User: The target is methylated-DNA--[protein]-cysteine S-methyltransferase from Schleiferilactobacillus harbinensis, and the binder is an 81-residue minibinder.

Target sequence: MLTEYLTTAVHSPWGEFTVITAPQGLVFVGSPGRVGLNEWQQFAPQWRTVAAAPMPSDQAVALQMAFTAYFTGAQHTVQWPLAPFSTGTPQQQQVWQALAAVPYGTTISYTALAARCGLAHAVRAVASAVGKNPLLIVLPCHRIVRQDGSVGQYRAGTAMKQQLITFEHDQLTV

Starting design: SHKWRKGEKIYKVTVTITILGNSYTRTLNLTKDDIEELIEEIKKRLKELKKEEDIPKVIHDIFMVMVKLRLRGKRRAKEEQ

Folding the sequences together gives this model.
Amino acid sequence: MLTEYLTTAVHSPWGEFTVITAPQGLVFVGSPGRVGLNEWQQFAPQWRTVAAAPMPSDQAVALQMAFTAYFTGAQHTVQWPLAPFSTGTPQQQQVWQALAAVPYGTTISYTALAARCGLAHAVRAVASAVGKNPLLIVLPCHRIVRQDGSVGQYRAGTAMKQQLITFEHDQLTV
Amino acid sequence: SHKWRKGEKIYKVTVTITILGNSYTRTLNLTKDDIEELIEEIKKRLKELKKEEDIPKVIHDIFMVMVKLRLRGKRRAKEEQ
């Protein structure tokens, strides 16, 4: 193989997500639209000069279907493997792993997430790690809110965060 | 397309799409007019399919039509309560 990374655009209600994969699975899910087009290479120093080849059509179709199943409510997750984290400090990766356990259609506070990580003393660092999540949608940082219920920041914007929270909640109510 | 009056018969329509061994199924509660709209939108999107690279967008667009129709059906059910 001439390249380790593949890229494709995944269509969504918010526009196109740039998605990066490695052989082991998902590496990056960017912000939708033009903002996300160069986001991957600027996201971490390790990726600044790394190229991604266009994803083959069969794989791009399968990936689109996995995301679309989430966007339509047919599945509560994007059913695709995650590559081992290649960015972030060990503490950041610990937070990202904890994000995966936050149940669909629920929200928890940054303080509660910090406690789950064994980082109750470092809530600001936990909030920062949540904001640096490389895998929007797939690692559900949209489910982490402030103690007062306000949505807080989101890499793709607070409007999309609220829409994701509302969408997931509505799927669980009849 | 023909339009049915509100309160007309509701059909339970199941749509399954299978790609690369993965099947995705969605059940919709549709009027006759909704079914006609779904069929017309699917035909329209398939005519837009010119290259293999268009397949992901066409799939997404078809699913978004189904989301629209599902939400319309939910609003009808809520209004009848």

How does the starting design sit on the target?

Advisor: All structures and outcomes here are computed, and none comes from a binding measurement. The binder lays its second helix along a target helix bearing V61, M65, T68 and T72, and also reaches target H11, S12 and P13. Binder I19, L20, Y24 and R26 add contacts from two strands and the loop between them.

User: Consider E52Y, where the binder's glutamate rests against target S57. Does it raise, lower, or preserve binding?

Advisor: It is predicted to preserve it. Tyrosine meets the same serine, suggesting that this contact needs no negative charge. The starting design remains the parent sequence.

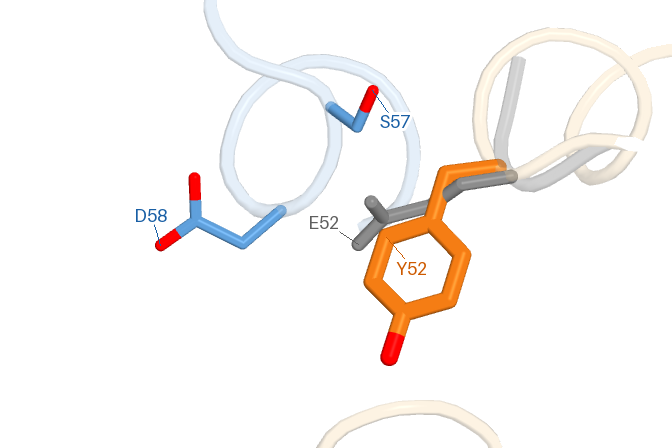
E52Y beside target S57 and D58, with the old side chain gray, the new one orange and target residues blue. Only one of the repeated predictions is pictured each time, with dashes for its possible hydrogen bonds; the text counts only contacts that most of the models share.

User: Binder I19, on the first strand, touches target V61. Does the I19W candidate gain or lose affinity compared with the parent sequence?

Advisor: It loses predicted affinity, so I19 stays. No reliable pose emerges, but the bulky indole may not fit where isoleucine does.

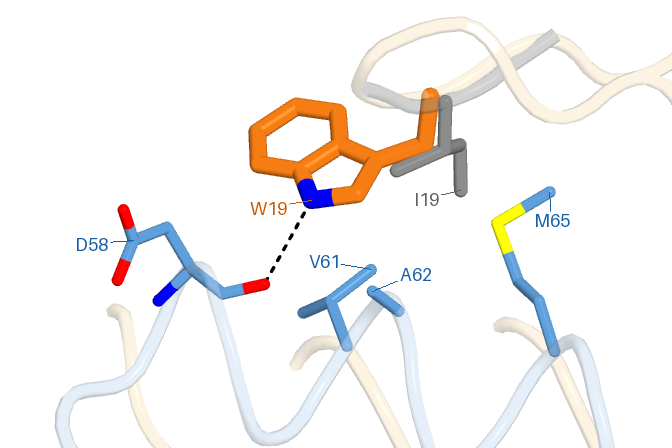
I19W with target D58, V61, A62 and M65.

User: On the second strand, binder R26 hydrogen-bonds to the backbone of target T72 and touches A74. Would R26H be worth keeping?

Advisor: Not especially; modelled binding barely changes. Histidine only grazes those residues, and the binder loses its contacts with target P13 and Q171. Binder H60 gains hydrogen bonds to target Q64 and T68, which may compensate.

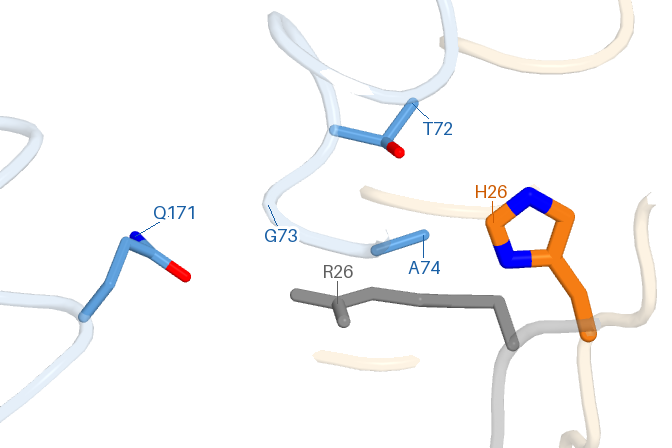
R26H with target T72, G73, A74 and Q171.

User: Consider K57F, replacing a helix lysine that lies against target H11. What happens to binding?

Advisor: Predicted binding falls, and the mutation is dropped. The candidate cannot be placed with confidence; a rigid, nonpolar ring may be a poor substitute for a flexible, charged chain here.

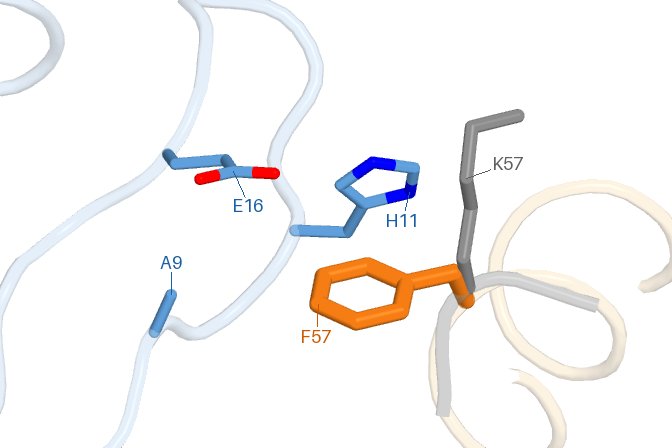
K57F with target A9, H11 and E16.

User: Binder L20, in the loop, contacts target D58. Does L20E gain or lose affinity?

Advisor: It is expected to lose affinity, so leucine remains. Its contacts are uncertain, though repulsion between the new glutamate and the target's aspartate is a plausible cause.

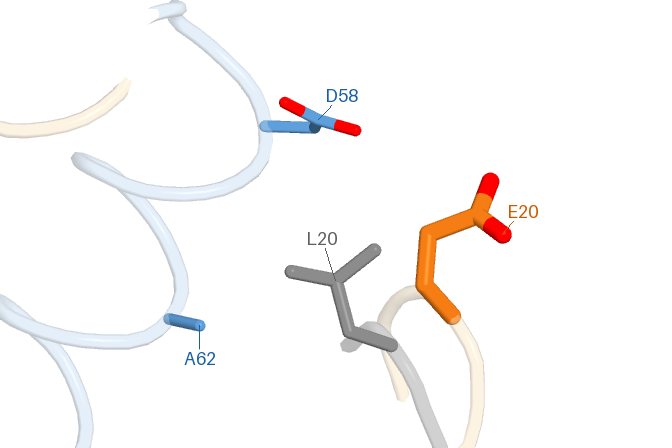
L20E with target D58 and A62.

User: In the binder's second helix, P56 nestles against target A60, V61 and Q64. If P56T were adopted, would it help?

Advisor: Not especially; predicted binding is about level, and proline stays. Threonine keeps those contacts and hydrogen-bonds to target H11, while binder E52 leaves target S57. The gain and loss may cancel.

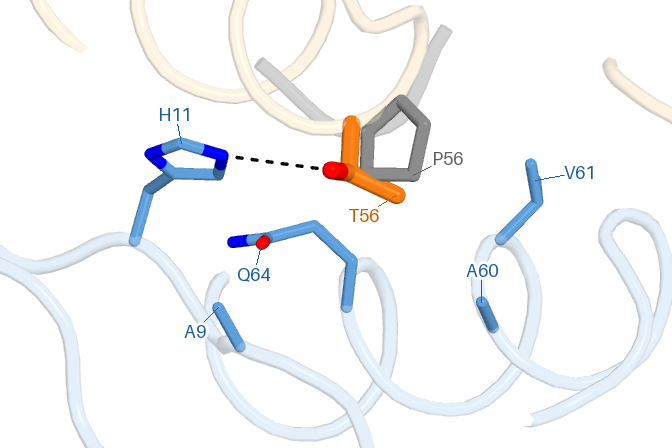
P56T with target A9, H11, A60, V61 and Q64.

User: Farther along that helix, binder R70 hydrogen-bonds to target Q171. Does R70H raise, lower, or preserve binding?

Advisor: It preserves computed binding and is not carried forward. Histidine finds no stable partner, and the binder's contacts with target S12 and P13 go. Binder H60 picks up target Q64 and a hydrogen bond to T68, perhaps offsetting that.

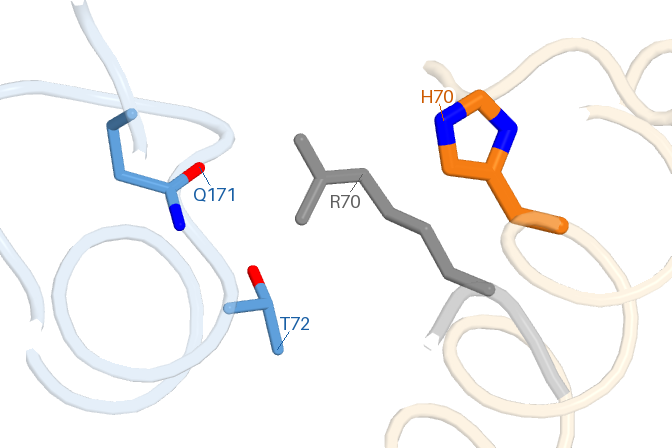
R70H with target T72 and Q171.

User: Binder M64 reaches from the helix to P13 in a target loop. Does M64N gain or lose affinity?

Advisor: It loses affinity in the prediction and is set aside. There is no dependable pose to inspect, but asparagine is short and a poor helix former, and either could matter.

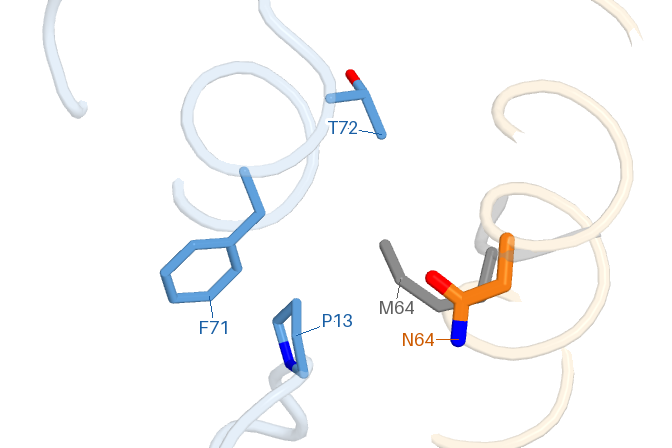
M64N with target P13, F71 and T72.

User: Binder F63 sits mid-helix against target T68 and T72. Would F63M be worth keeping?

Advisor: Yes, predicted binding improves greatly, and this candidate becomes the parent sequence. Methionine contacts target M65, T68 and A69. Binder H60 now meets target Q64 and T68, hydrogen-bonding to the latter, while binder M64 leaves target P13. The flexible chain probably fits the target helix better than the ring does.

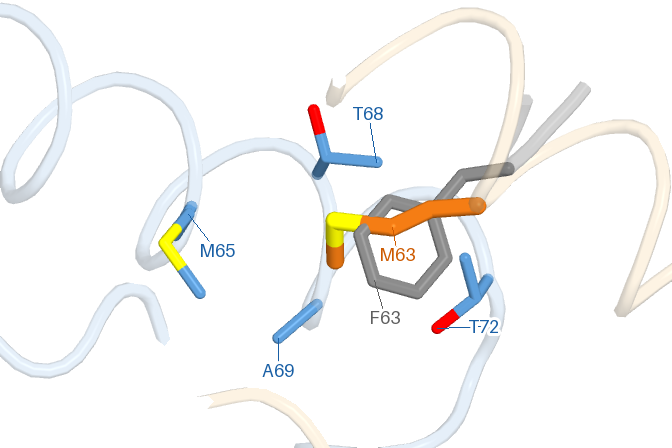
F63M with target M65, T68, A69 and T72.

User: Consider K57L on this new parent sequence, where the lysine still touches target H11. Does binding rise, fall, or hold?

Advisor: It is predicted to fall, so lysine stays. Leucine also touches target H11, and binder I19 gains target M65, so the contacts do not explain the decline. Since phenylalanine also fares worse, lysine's charge or polarity may matter.

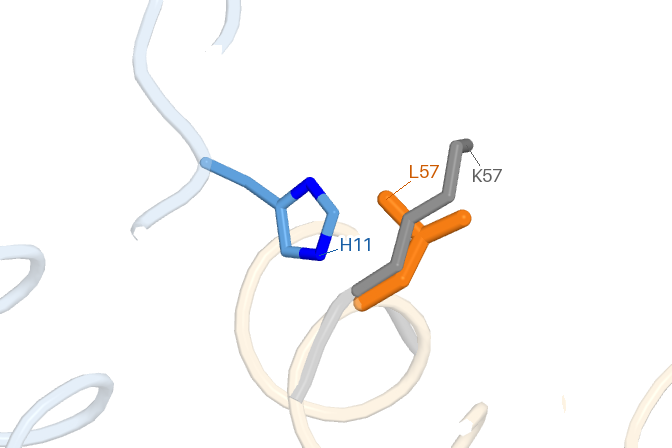
K57L with target H11.

User: Binder R26 now rests only on target A74. Does R26L gain or lose affinity?

Advisor: Neither; modelled affinity is conserved, and the parent sequence stands. Leucine makes no lasting target contact, while binder Y24 gains target M65. The arginine's contact seems to contribute little.

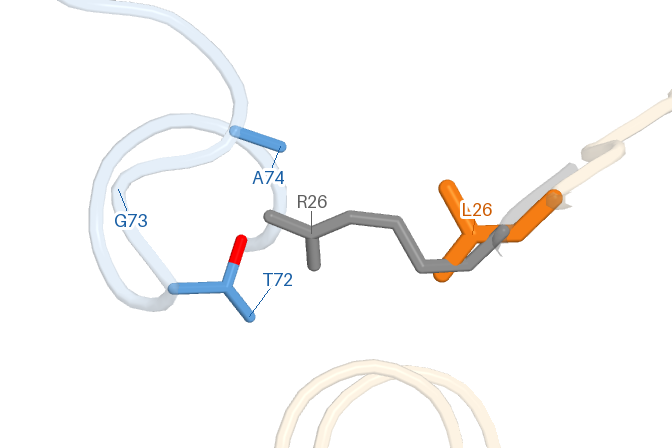
R26L with target T72, G73 and A74.

User: And R26E, reversing the charge of that same arginine beside target A74? Would it be worth adopting?

Advisor: Yes, computed binding improves, and R26E joins F63M in the parent sequence. Glutamate has no persistent target contact itself, but binder R70 gains a hydrogen bond to the backbone of target T72. As histidine and leucine bring no gain, the negative charge may help indirectly, perhaps by positioning binder R70.

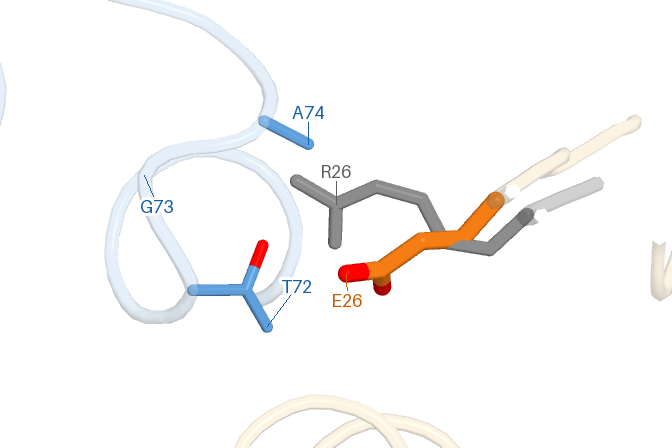
R26E with target T72, G73 and A74.

User: Consider I59R, at a helix position lying against target M65. Does it raise, lower, or preserve binding?

Advisor: It lowers predicted binding sharply and is rejected. The complex has no trustworthy arrangement. A long, charged side chain is probably costly to bury against this hydrophobic patch.

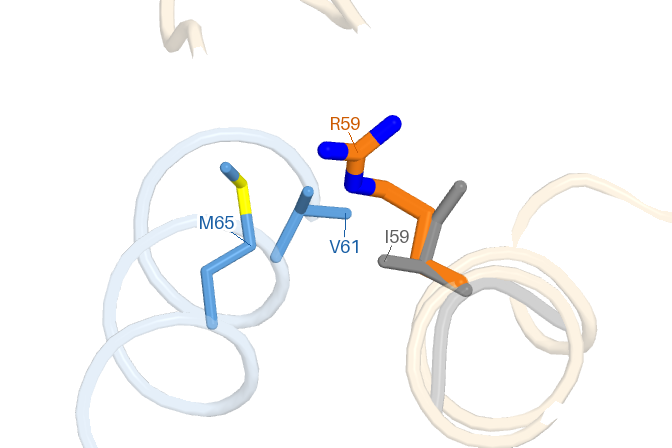
I59R with target V61 and M65.

User: Binder V67, a helical turn beyond M63, touches target T72. Does V67G gain or lose affinity?

Advisor: It gains a great deal of predicted affinity, making F63M+R26E+V67G the parent sequence. Glycine hardly reaches target T72, but binder M64 now contacts target T68, and binder R70 adds another hydrogen bond to target T72 and a contact with A74. Although glycine usually destabilizes helices, removing the branched side chain may let the neighbors settle closer.

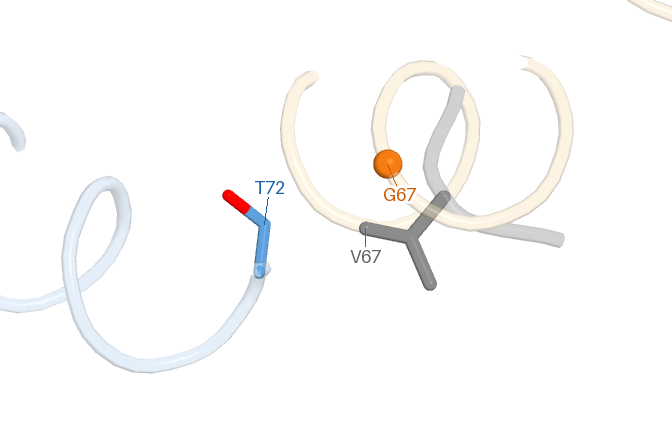
V67G with target T72.

User: With binder M64 now against target T68, would M64R be worth keeping?

Advisor: Not especially; expected binding hardly moves, so methionine stays. Arginine touches target P13 instead. Given the asparagine result in the starting design, length and helix preference may count for more here than hydrophobicity.

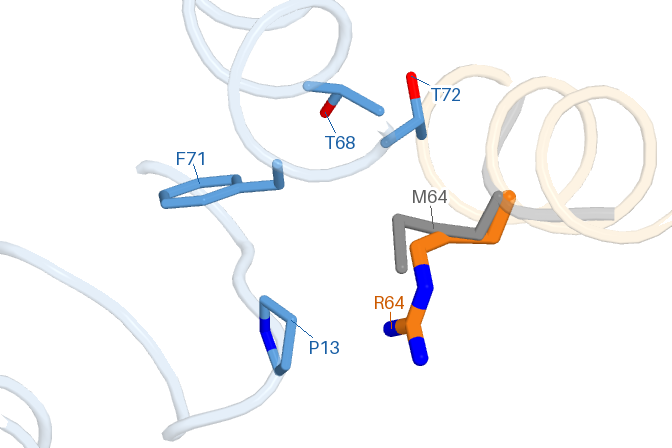
M64R with target P13, T68, F71 and T72.

User: Consider R75Q, late in the binder's helix, where arginine just brushes target V174. How does binding respond?

Advisor: It holds steady in the prediction, and the parent sequence is unchanged. Glutamine makes the same glancing contact, so this position is probably peripheral.

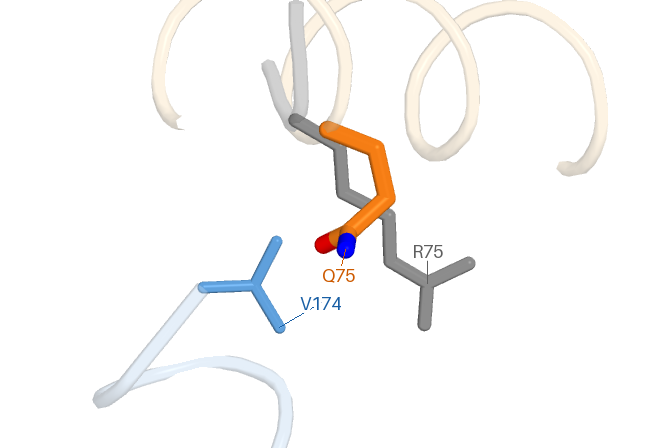
R75Q with target V174.

User: I59V shortens the binder isoleucine that meets target M65. Does this candidate gain or lose affinity?

Advisor: Neither; computed affinity is conserved, and isoleucine stays. Valine still reaches target M65. Set beside the arginine result, this suggests that nonpolar character matters more than one methylene group.

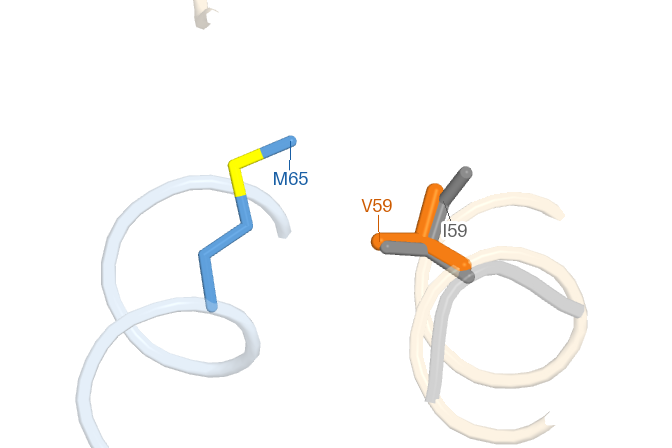
I59V with target M65.

User: A turn earlier, binder I55 leans on target V61. If I55V were adopted, would it be worth keeping?

Advisor: Not especially; predicted binding is much the same, so it is left out. Valine keeps the contact, and the smaller branched chain appears sufficient.

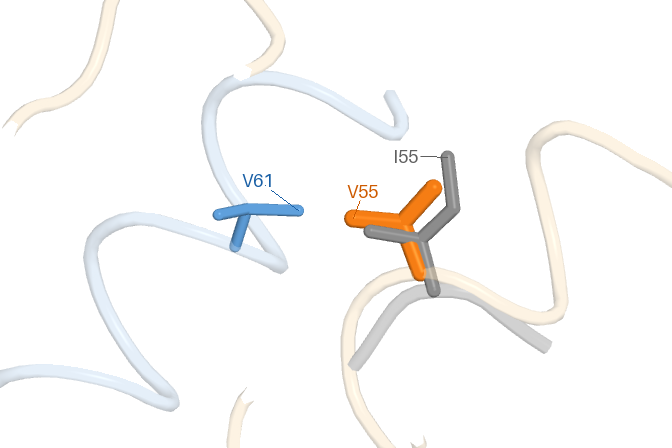
I55V with target V61.

User: Which candidate ranks best overall?

Advisor: R26E+F63M+V67G, which is predicted to bind far better than the starting design, with a confidently modelled interface.

Final sequence: SHKWRKGEKIYKVTVTITILGNSYTETLNLTKDDIEELIEEIKKRLKELKKEEDIPKVIHDIMMVMGKLRLRGKRRAKEEQ

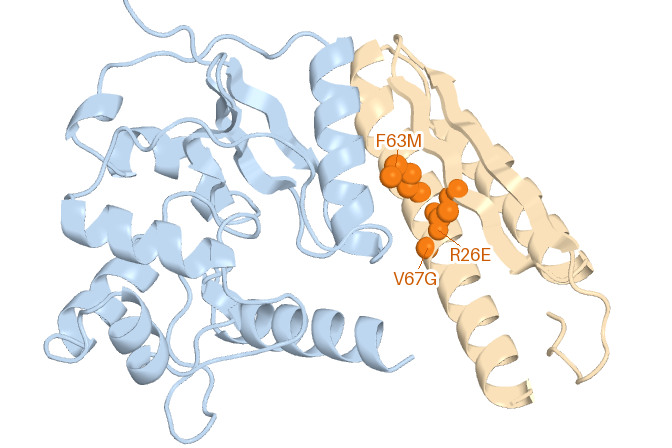
The whole final complex, with the target pale blue, the binder pale orange and the R26E+F63M+V67G positions as orange spheres.

User: What does this target want from a binder?

Advisor: The predictions favor a helix that fits closely along the target from V61 to T72. Its nonpolar core uses isoleucine or valine at binder positions 55 and 59, against target V61 and M65, and methionine rather than phenylalanine at 63. Glycine is favored over valine at binder position 67, apparently to leave room for target T72.

Around that core, binder H60 hydrogen-bonds to target T68 and binder R70 to target T72, possibly helped by glutamate at binder position 26. On the binder, the predictions also favor lysine at 57 and a long side chain at 64, while 52, 56 and 75 tolerate the substitutions tried. They argue against tryptophan at 19, an acid at 20 beside target D58, nonpolar replacements at 57, asparagine at 64 and, most strongly, arginine at 59 against target M65.